Single replacements in a minibinder against a Mesoplasma dihydrofolate reductase

Target, dihydrofolate reductase from an unclassified Mesoplasma: MITLIWAQTKKKVIGKDHQLPWKLVDEMKHFQQQTLNKSVLMGRKTWDALHIQPLPGRKNIVLTHQSRNNFPHQVEVITNLDSFLEQYTNQVEELMIIGGREVFDQVIKKANKLVVSIIDQDYPGDTYAPEIDPKVWKVVETKVYPEFSVYTFLRI

Starting binder, 65 residues: LEELLKGFSLEELSNVKIVVHIVVSGGLTEKERKELRRFMNENFTDDQKERVRAVVEEVMKRKAQ

Co-folded model of the target and the binder:
Amino acid sequence: MITLIWAQTKKKVIGKDHQLPWKLVDEMKHFQQQTLNKSVLMGRKTWDALHIQPLPGRKNIVLTHQSRNNFPHQVEVITNLDSFLEQYTNQVEELMIIGGREVFDQVIKKANKLVVSIIDQDYPGDTYAPEIDPKVWKVVETKVYPEFSVYTFLRI
Amino acid sequence: LEELLKGFSLEELSNVKIVVHIVVSGGLTEKERKELRRFMNENFTDDQKERVRAVVEEVMKRKAQ
Repeated sequence: MITLIWAQTKKKVIGKDHQLPWKLVDEMKHFQQQTLNKSVLMGRKTWDALHIQPLPGRKNIVLTHQSRNNFPHQVEVITNLDSFLEQYTNQVEELMIIGGREVFDQVIKKANKLVVSIIDQDYPGDTYAPEIDPKVWKVVETKVYPEFSVYTFLRI
Repeated sequence: LEELLKGFSLEELSNVKIVVHIVVSGGLTEKERKELRRFMNENFTDDQKERVRAVVEEVMKRKAQ
């Protein structure tokens, strides 16, 4: 099971200067609840943006060409995304793809589920979410919060 | 940093990460400060809150270097 998870504004902003533009505790709690006790896959830039490395309570996987020696022992470093994703094809175990944009673009073709938070307030940014093709993805659940809404998509 | 994080559950460590991210990002509005206080009170004991403050200080110190 391969799931992409991200938060975006209505204008598809997901980041500015390698950070989230918003500080919404309840959205971060949602992210934690969705990812805790699972494997999380991220690009190097997303890894570098973490203030606590690795993310606690989750198996961290980093897609990078950097030396393995630049990363803590408990972190899995991969260079070949397609071969790694095969472990989760037709499997019950869920792999959470947490960013950034380049990793989302590479994985979305093989993903089974999208979990997307839409932040109500506009924020300027320099990084944007991938397009969600409505011919491929169907909303199956919506949860509304005071400052954001979470949409769960399944592949048709 | 590892010593400061000892004794937290996995869920509590993830909550610590939320607090660190918010504080280190800086520029909190009054509303954001109130929401952070609520989150701290809901998720940590008084003793744990002191330890969380120490974690934040250590991360801020490392970032300033």

The target site comprised the helical residues Val25, Asp26, Met28, Lys29 and Gln32, together with the loop residues Gln19, Leu20, Lys23, Leu24, Leu36, Asn37, His51, Ile52, Leu55, Pro56, Gly57, Arg58 and Glu147. All structures and binding outcomes were computed predictions, and none was measured. Each variant carried a single replacement in the best design so far, termed the current lead, and was compared with it. The starting binder, which could not be placed reliably on the target, was the first lead.

(1) Replacing leucine 13 with aspartate, in the binder's first helix, weakened predicted affinity. Neither version had a dependable bound structure, so no contact explained the result. Aspartate generally favors helices less than leucine, which may have contributed. The starting binder was retained.

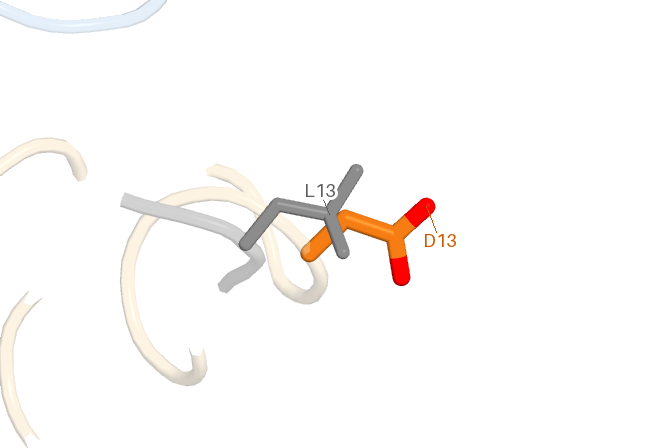
Leucine 13 to aspartate, with the old binder laid onto the new pose and no target residue near enough to draw; in close-ups the old side chain is gray, the new one orange and target residues blue. The close-ups each come from a single predicted structure, whose polar contacts are dashed; some don't hold up in repeat predictions, and the text doesn't count them.

(2) Carrying glutamate 32 to lysine, in its second helix, the binder was impaired in predicted binding. The replacement reversed a charge, but the binder's position was uncertain both before and after, and the loss could not be assigned to any interaction. It was dropped.

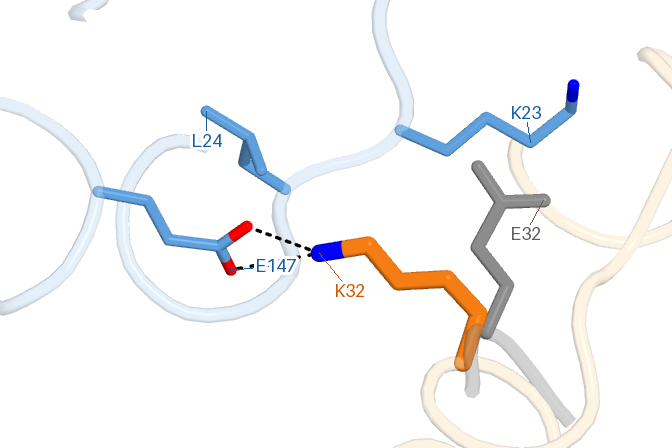
Glutamate 32 to lysine, with target Lys23, Leu24 and Glu147.

(3) Isoleucine 22 to tryptophan, in the first helix, made for a worse binder in the prediction. The much larger side chain brought no reliable placement, leaving no contacts from which to judge its fit. Ile22 was kept.

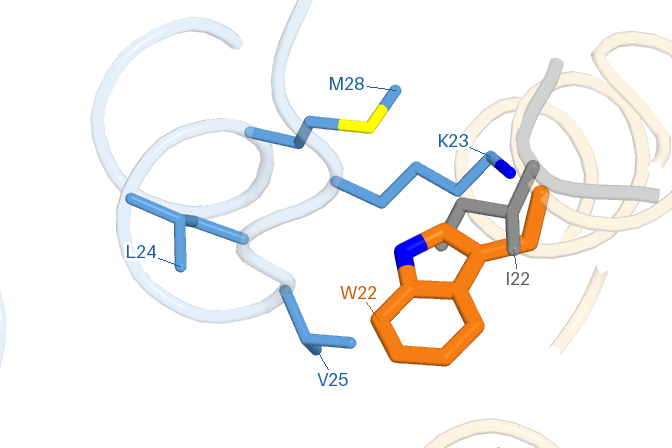
Isoleucine 22 to tryptophan, with target Lys23, Leu24, Val25 and Met28.

(4) For phenylalanine 39 to methionine, in the second helix, computed affinity fell. A flexible chain took the place of a rigid aromatic ring, but with both complexes poorly defined the cause remained open. The starting binder was still the current lead.

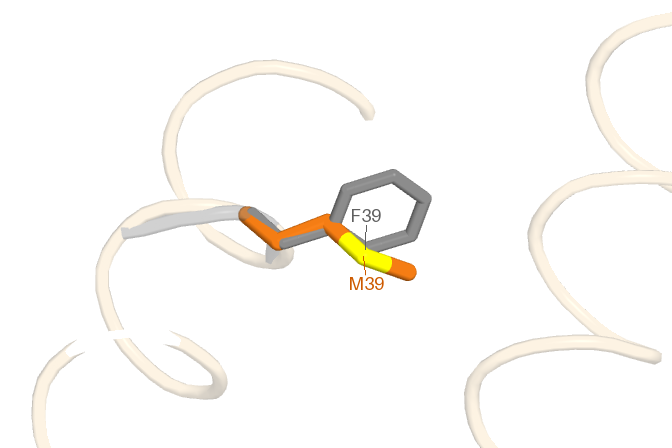
Phenylalanine 39 to methionine, with the old binder laid onto the new pose and no target residue close enough to be shown.

(5) Replacing glycine 27 with proline, in the loop between the two helices, improved predicted affinity. The binder now adopted a well-defined pose, in which the backbone of Pro27 hydrogen-bonded to target Lys23. Glycine allows many backbone conformations and proline few, so the replacement may have held the loop in a shape suited to the target. This variant became the current lead.

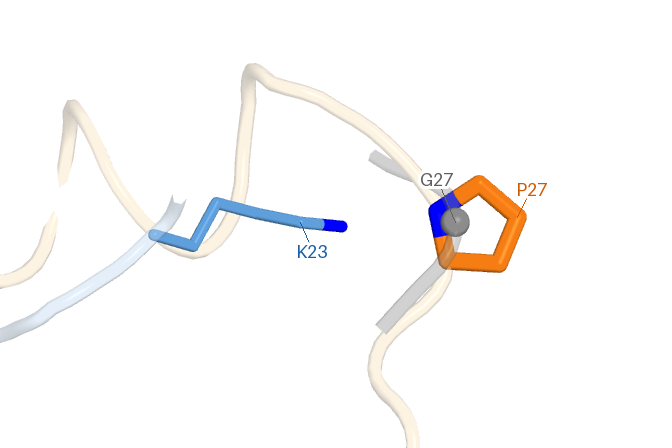
Glycine 27 to proline, with target Lys23.

(6) With glutamate 11 changed to alanine, in the first helix, modelled binding was impaired relative to the current lead. Binder Glu11 had formed a salt bridge with target Lys29. Alanine had neither the reach nor the charge to maintain it, which probably explained why the pose became uncertain. Glu11 was retained.

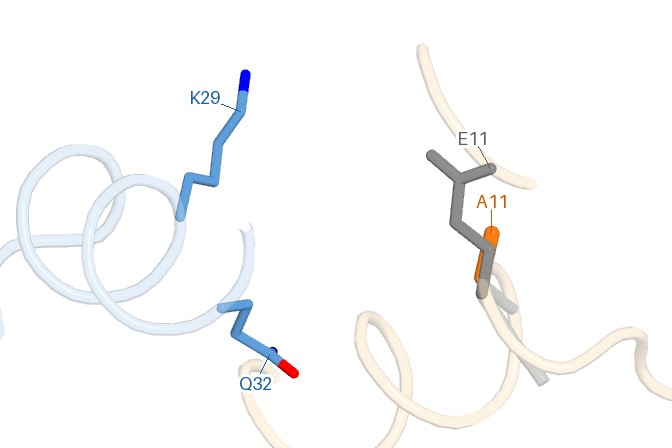
Glutamate 11 to alanine, with target Lys29 and Gln32.

(7) Phenylalanine 39 to methionine, this time in the Pro27 background, made for a much worse predicted binder. In the current lead, Phe39 rested against target Val25 and Lys29, whereas the variant could not be positioned with confidence. Since methionine is also hydrophobic, the ring's shape and rigidity seemed to matter. The replacement was again discarded.

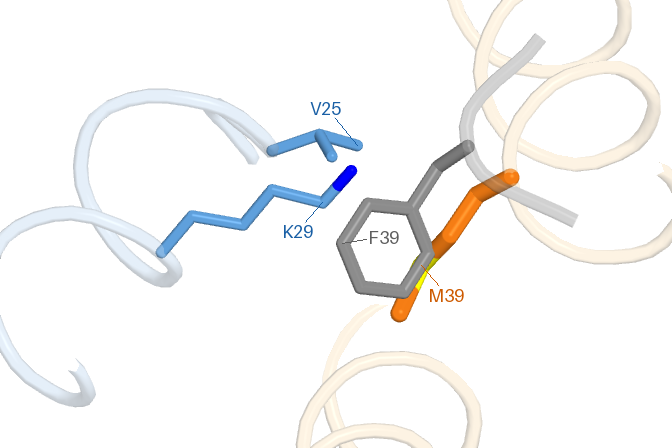
Phenylalanine 39 to methionine, with target Val25 and Lys29.

(8) For glutamate 35 to lysine, in the second helix, predicted affinity fell sharply. Binder Glu35 had lain near the like charge of target Asp26, so a positive side chain might have been expected to help, yet the defined pose was lost. The contacts did not account for this. Lysine was not carried forward.

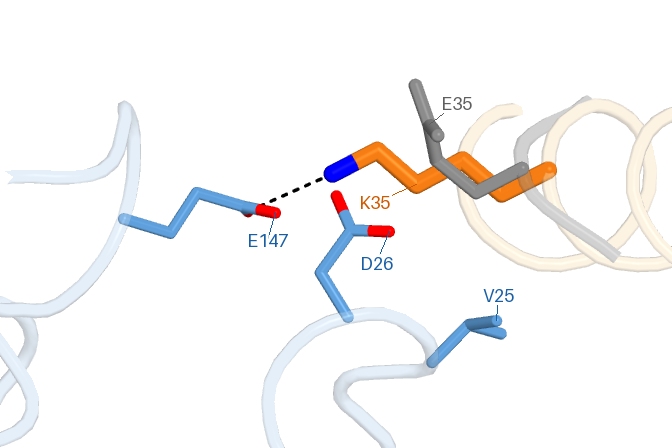
Glutamate 35 to lysine, with target Val25, Asp26 and Glu147.

(9) Replacing valine 24 with glutamate, late in the first helix, weakened computed affinity. Binder Val24 had lain against target His51, and the variant had no reliable placement. A compact nonpolar side chain presumably suited the histidine ring better than a carboxylate, which is costly to shield from water. Val24 stayed.

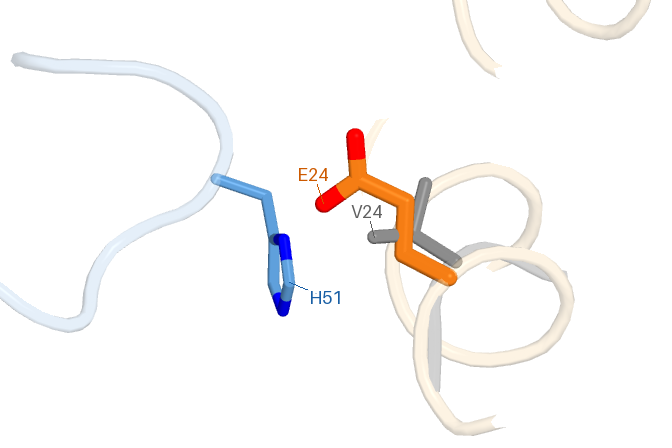
Valine 24 to glutamate, with target His51.

(10) Carrying asparagine 43 to methionine, in the second helix, the binder was severely impaired in predicted binding. Asn43 had only grazed target Lys29, yet the variant's pose was undetermined. So marginal a contact did not explain so large a loss, and an effect on the binder's own structure was possible. The current lead was unchanged.

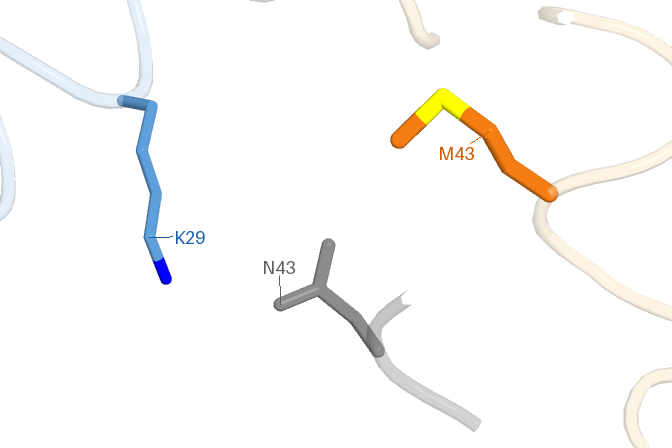
Asparagine 43 to methionine, with the variant laid onto the earlier design's pose and target Lys29 drawn.

(11) Leucine 10 to methionine, in the first helix, left the binder essentially unchanged in predicted affinity. Leu10 had contacted target Gly57; Met10 reached Pro56 as well, and binder Glu11 came to rest against target Leu36. The position apparently accepted either hydrophobic side chain, and the added packing brought no clear benefit. Leu10 was kept.

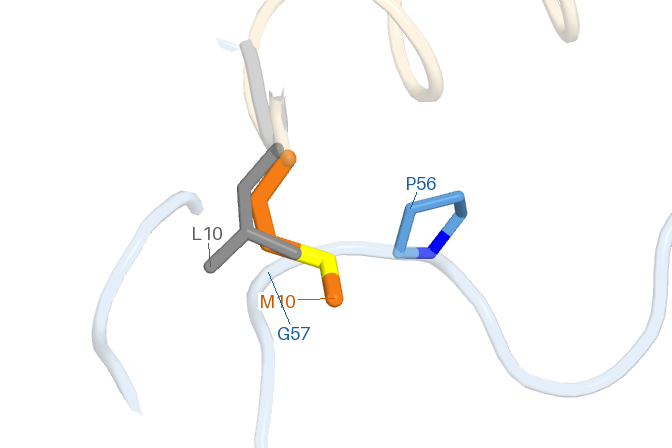
Leucine 10 to methionine, with target Pro56 and Gly57.

(12) For isoleucine 18 to tryptophan, in the first helix, modelled affinity dropped steeply. Binder Ile18 had nestled among target Val25, Met28 and Lys29, and no trustworthy pose remained after the replacement. The indole ring was probably too bulky for that space. The variant was set aside.

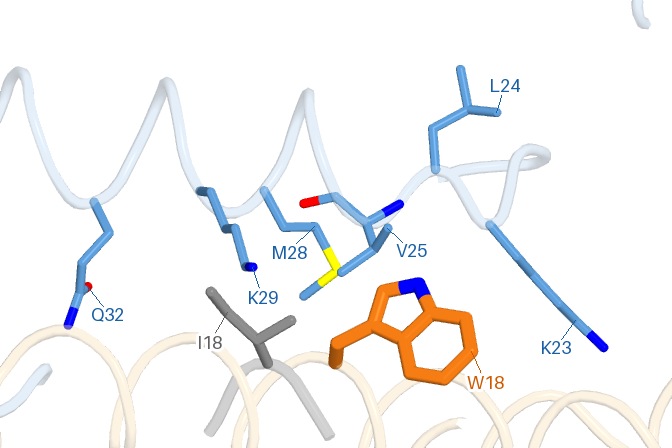
Isoleucine 18 to tryptophan, with target residues including Val25, Met28, Lys29 and Gln32.

(13) Replacing isoleucine 18 with serine greatly weakened predicted affinity. The pose was again ill defined, and a small polar side chain was unlikely to cover target Val25, Met28 and Lys29 as isoleucine had. Together with the tryptophan variant, this suggested a need for a hydrophobic residue of intermediate size. Ile18 was retained.

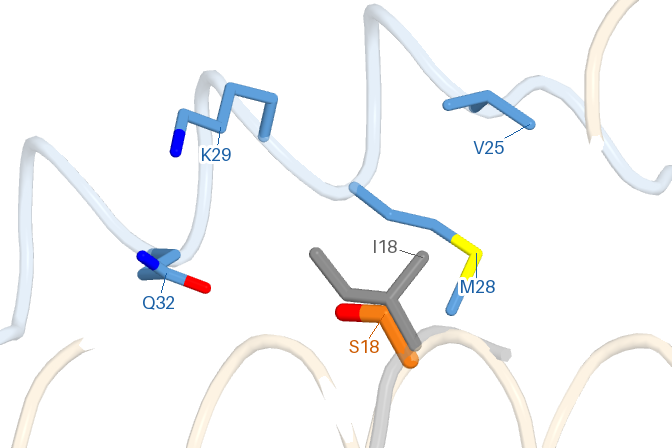
Isoleucine 18 to serine, with target Val25, Met28, Lys29 and Gln32.

(14) With glutamate 35 changed to aspartate, the binder was improved in predicted binding. The shorter side chain was no longer close to target Asp26 but lay near another acid, target Glu147, while binder Ile18 gained contact with target Gln32. Relief of repulsion was an incomplete explanation, since a like charge remained nearby and lysine had fared badly here. A shorter residue may instead have let the helices settle more closely. This variant became the current lead.

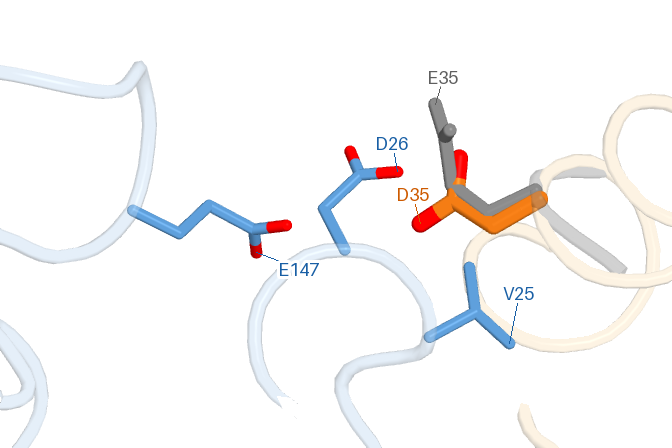
Glutamate 35 to aspartate, with target Val25, Asp26 and Glu147.

(15) Arginine 38 to lysine, in the second helix, made for a poorer binder in the model. Arg38 had formed a salt bridge with target Asp26, whereas Lys38 held no persistent contact with the target. Also lost were the salt bridge from binder Glu11 to target Lys29 and a backbone hydrogen bond between binder Asn15 and target Gln32. Positive charge alone appeared insufficient, and Arg38 was kept.

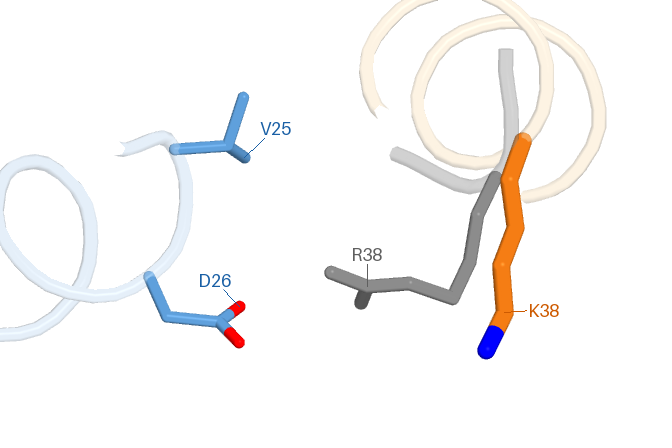
Arginine 38 to lysine, with target Val25 and Asp26.

(16) For arginine 38 to histidine, predicted affinity also fell. His38, shorter and largely uncharged, did not engage the target consistently. Binder Val20 gained contact with target His51, but the Glu11 salt bridge to target Lys29 again disappeared. Both variants at this position suggested that target Asp26 was best met by arginine's long reach and broad guanidinium group. The current lead stood.

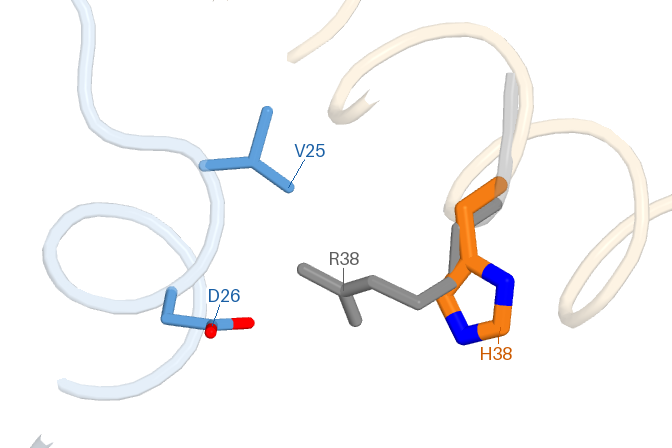
Arginine 38 to histidine, with target Val25 and Asp26.

(17) Replacing glutamate 11 with leucine weakened computed affinity severely. In the current lead, Glu11 both paired with target Lys29 and lay against target Leu36, while the variant could not be placed reliably. Leucine could in principle supply the packing but not the salt bridge. As with alanine, the missing carboxylate was the likely cause, and Glu11 was retained.

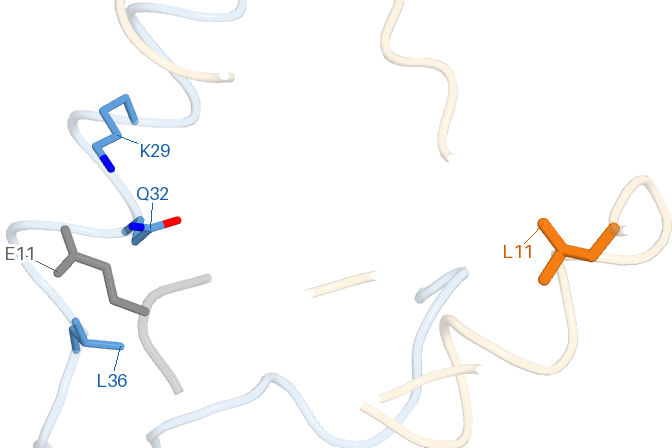
Glutamate 11 to leucine, with the variant laid onto the earlier design's pose and target Lys29, Gln32 and Leu36 drawn.

(18) Carrying lysine 17 to isoleucine, in the first helix, the binder was greatly improved in predicted binding. Both side chains lay against target Ile52, Leu55 and Pro56, but isoleucine presumably matched this hydrophobic patch better, without bringing a charge to it. Binder Val20 gained contact with target His51. The improvement came despite the loss of hydrogen bonds from binder Ser14 to target Arg58 and from binder Asn15 to target Gln32. This variant became the current lead.

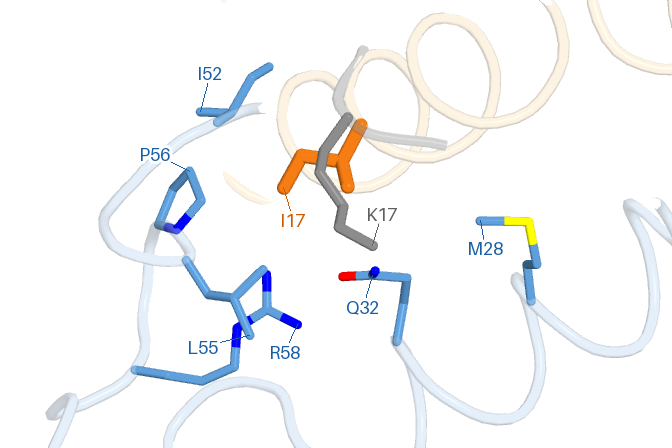
Lysine 17 to isoleucine, with target residues including Ile52, Leu55, Pro56 and Arg58.

(19) Isoleucine 22 to valine made little difference to predicted binding. Binder Ile22 had contacted target Lys23, Val25 and Met28; the shorter valine kept Lys23 and Met28 but no longer reached Val25. That contact therefore seemed dispensable at this position. The current lead was kept, with Ile22.

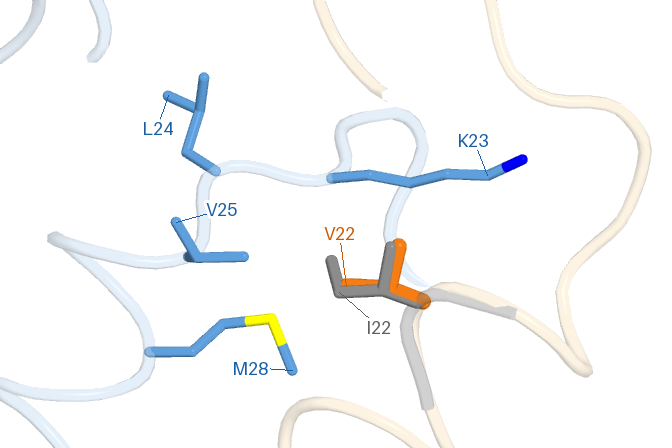
Isoleucine 22 to valine, with target Lys23, Leu24, Val25 and Met28.

The best design was variant 18, which combined glycine 27 to proline, glutamate 35 to aspartate and lysine 17 to isoleucine. It had a confidently modelled interface and was predicted to bind far better than the starting binder.

Final binder: LEELLKGFSLEELSNVIIVVHIVVSGPLTEKERKDLRRFMNENFTDDQKERVRAVVEEVMKRKAQ

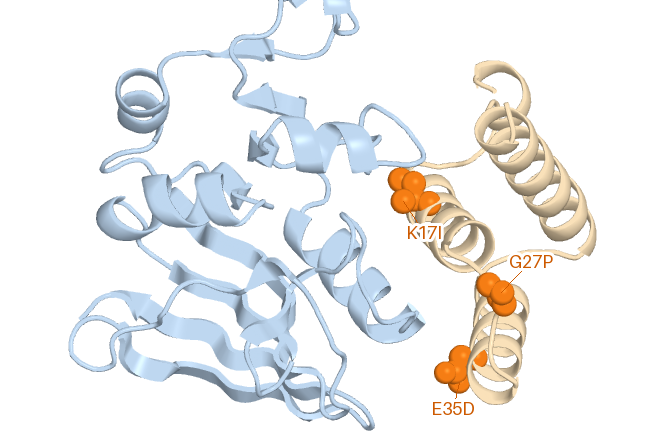
The whole final complex, with the target pale blue, the binder pale orange and side chains that differ from the start as orange spheres.

Overall, the predictions favored a first helix presenting well-fitted hydrophobic side chains to the target. Binder position 17 preferred isoleucine to lysine against target Ile52, Leu55 and Pro56. Position 18 called for an intermediate aliphatic residue against target Val25, Met28, Lys29 and Gln32, and position 24 preferred valine to glutamate beside target His51. There was more latitude at position 10 (leucine or methionine) and position 22 (isoleucine or valine). Beyond that helix, the predictions favored proline at loop position 27, next to target Lys23, and the phenylalanine ring at position 39, against target Val25.

Among polar residues, they favored binder Glu11 opposite target Lys29, binder Arg38 opposite target Asp26, the short Asp35 and, for unclear reasons, Asn43. The final model also held a salt bridge from binder Lys31 to target Glu147 and hydrogen bonds from binder Ser14 to target Gln32 and binder Asn15 to target Lys29, although these binder positions were never varied. The changes to avoid, by these predictions, were removing the acid at 11, substituting lysine or histidine at 38, placing tryptophan or serine at 18, introducing methionine at 39 or 43, and reversing the charge at 35 merely because a target acid lay nearby.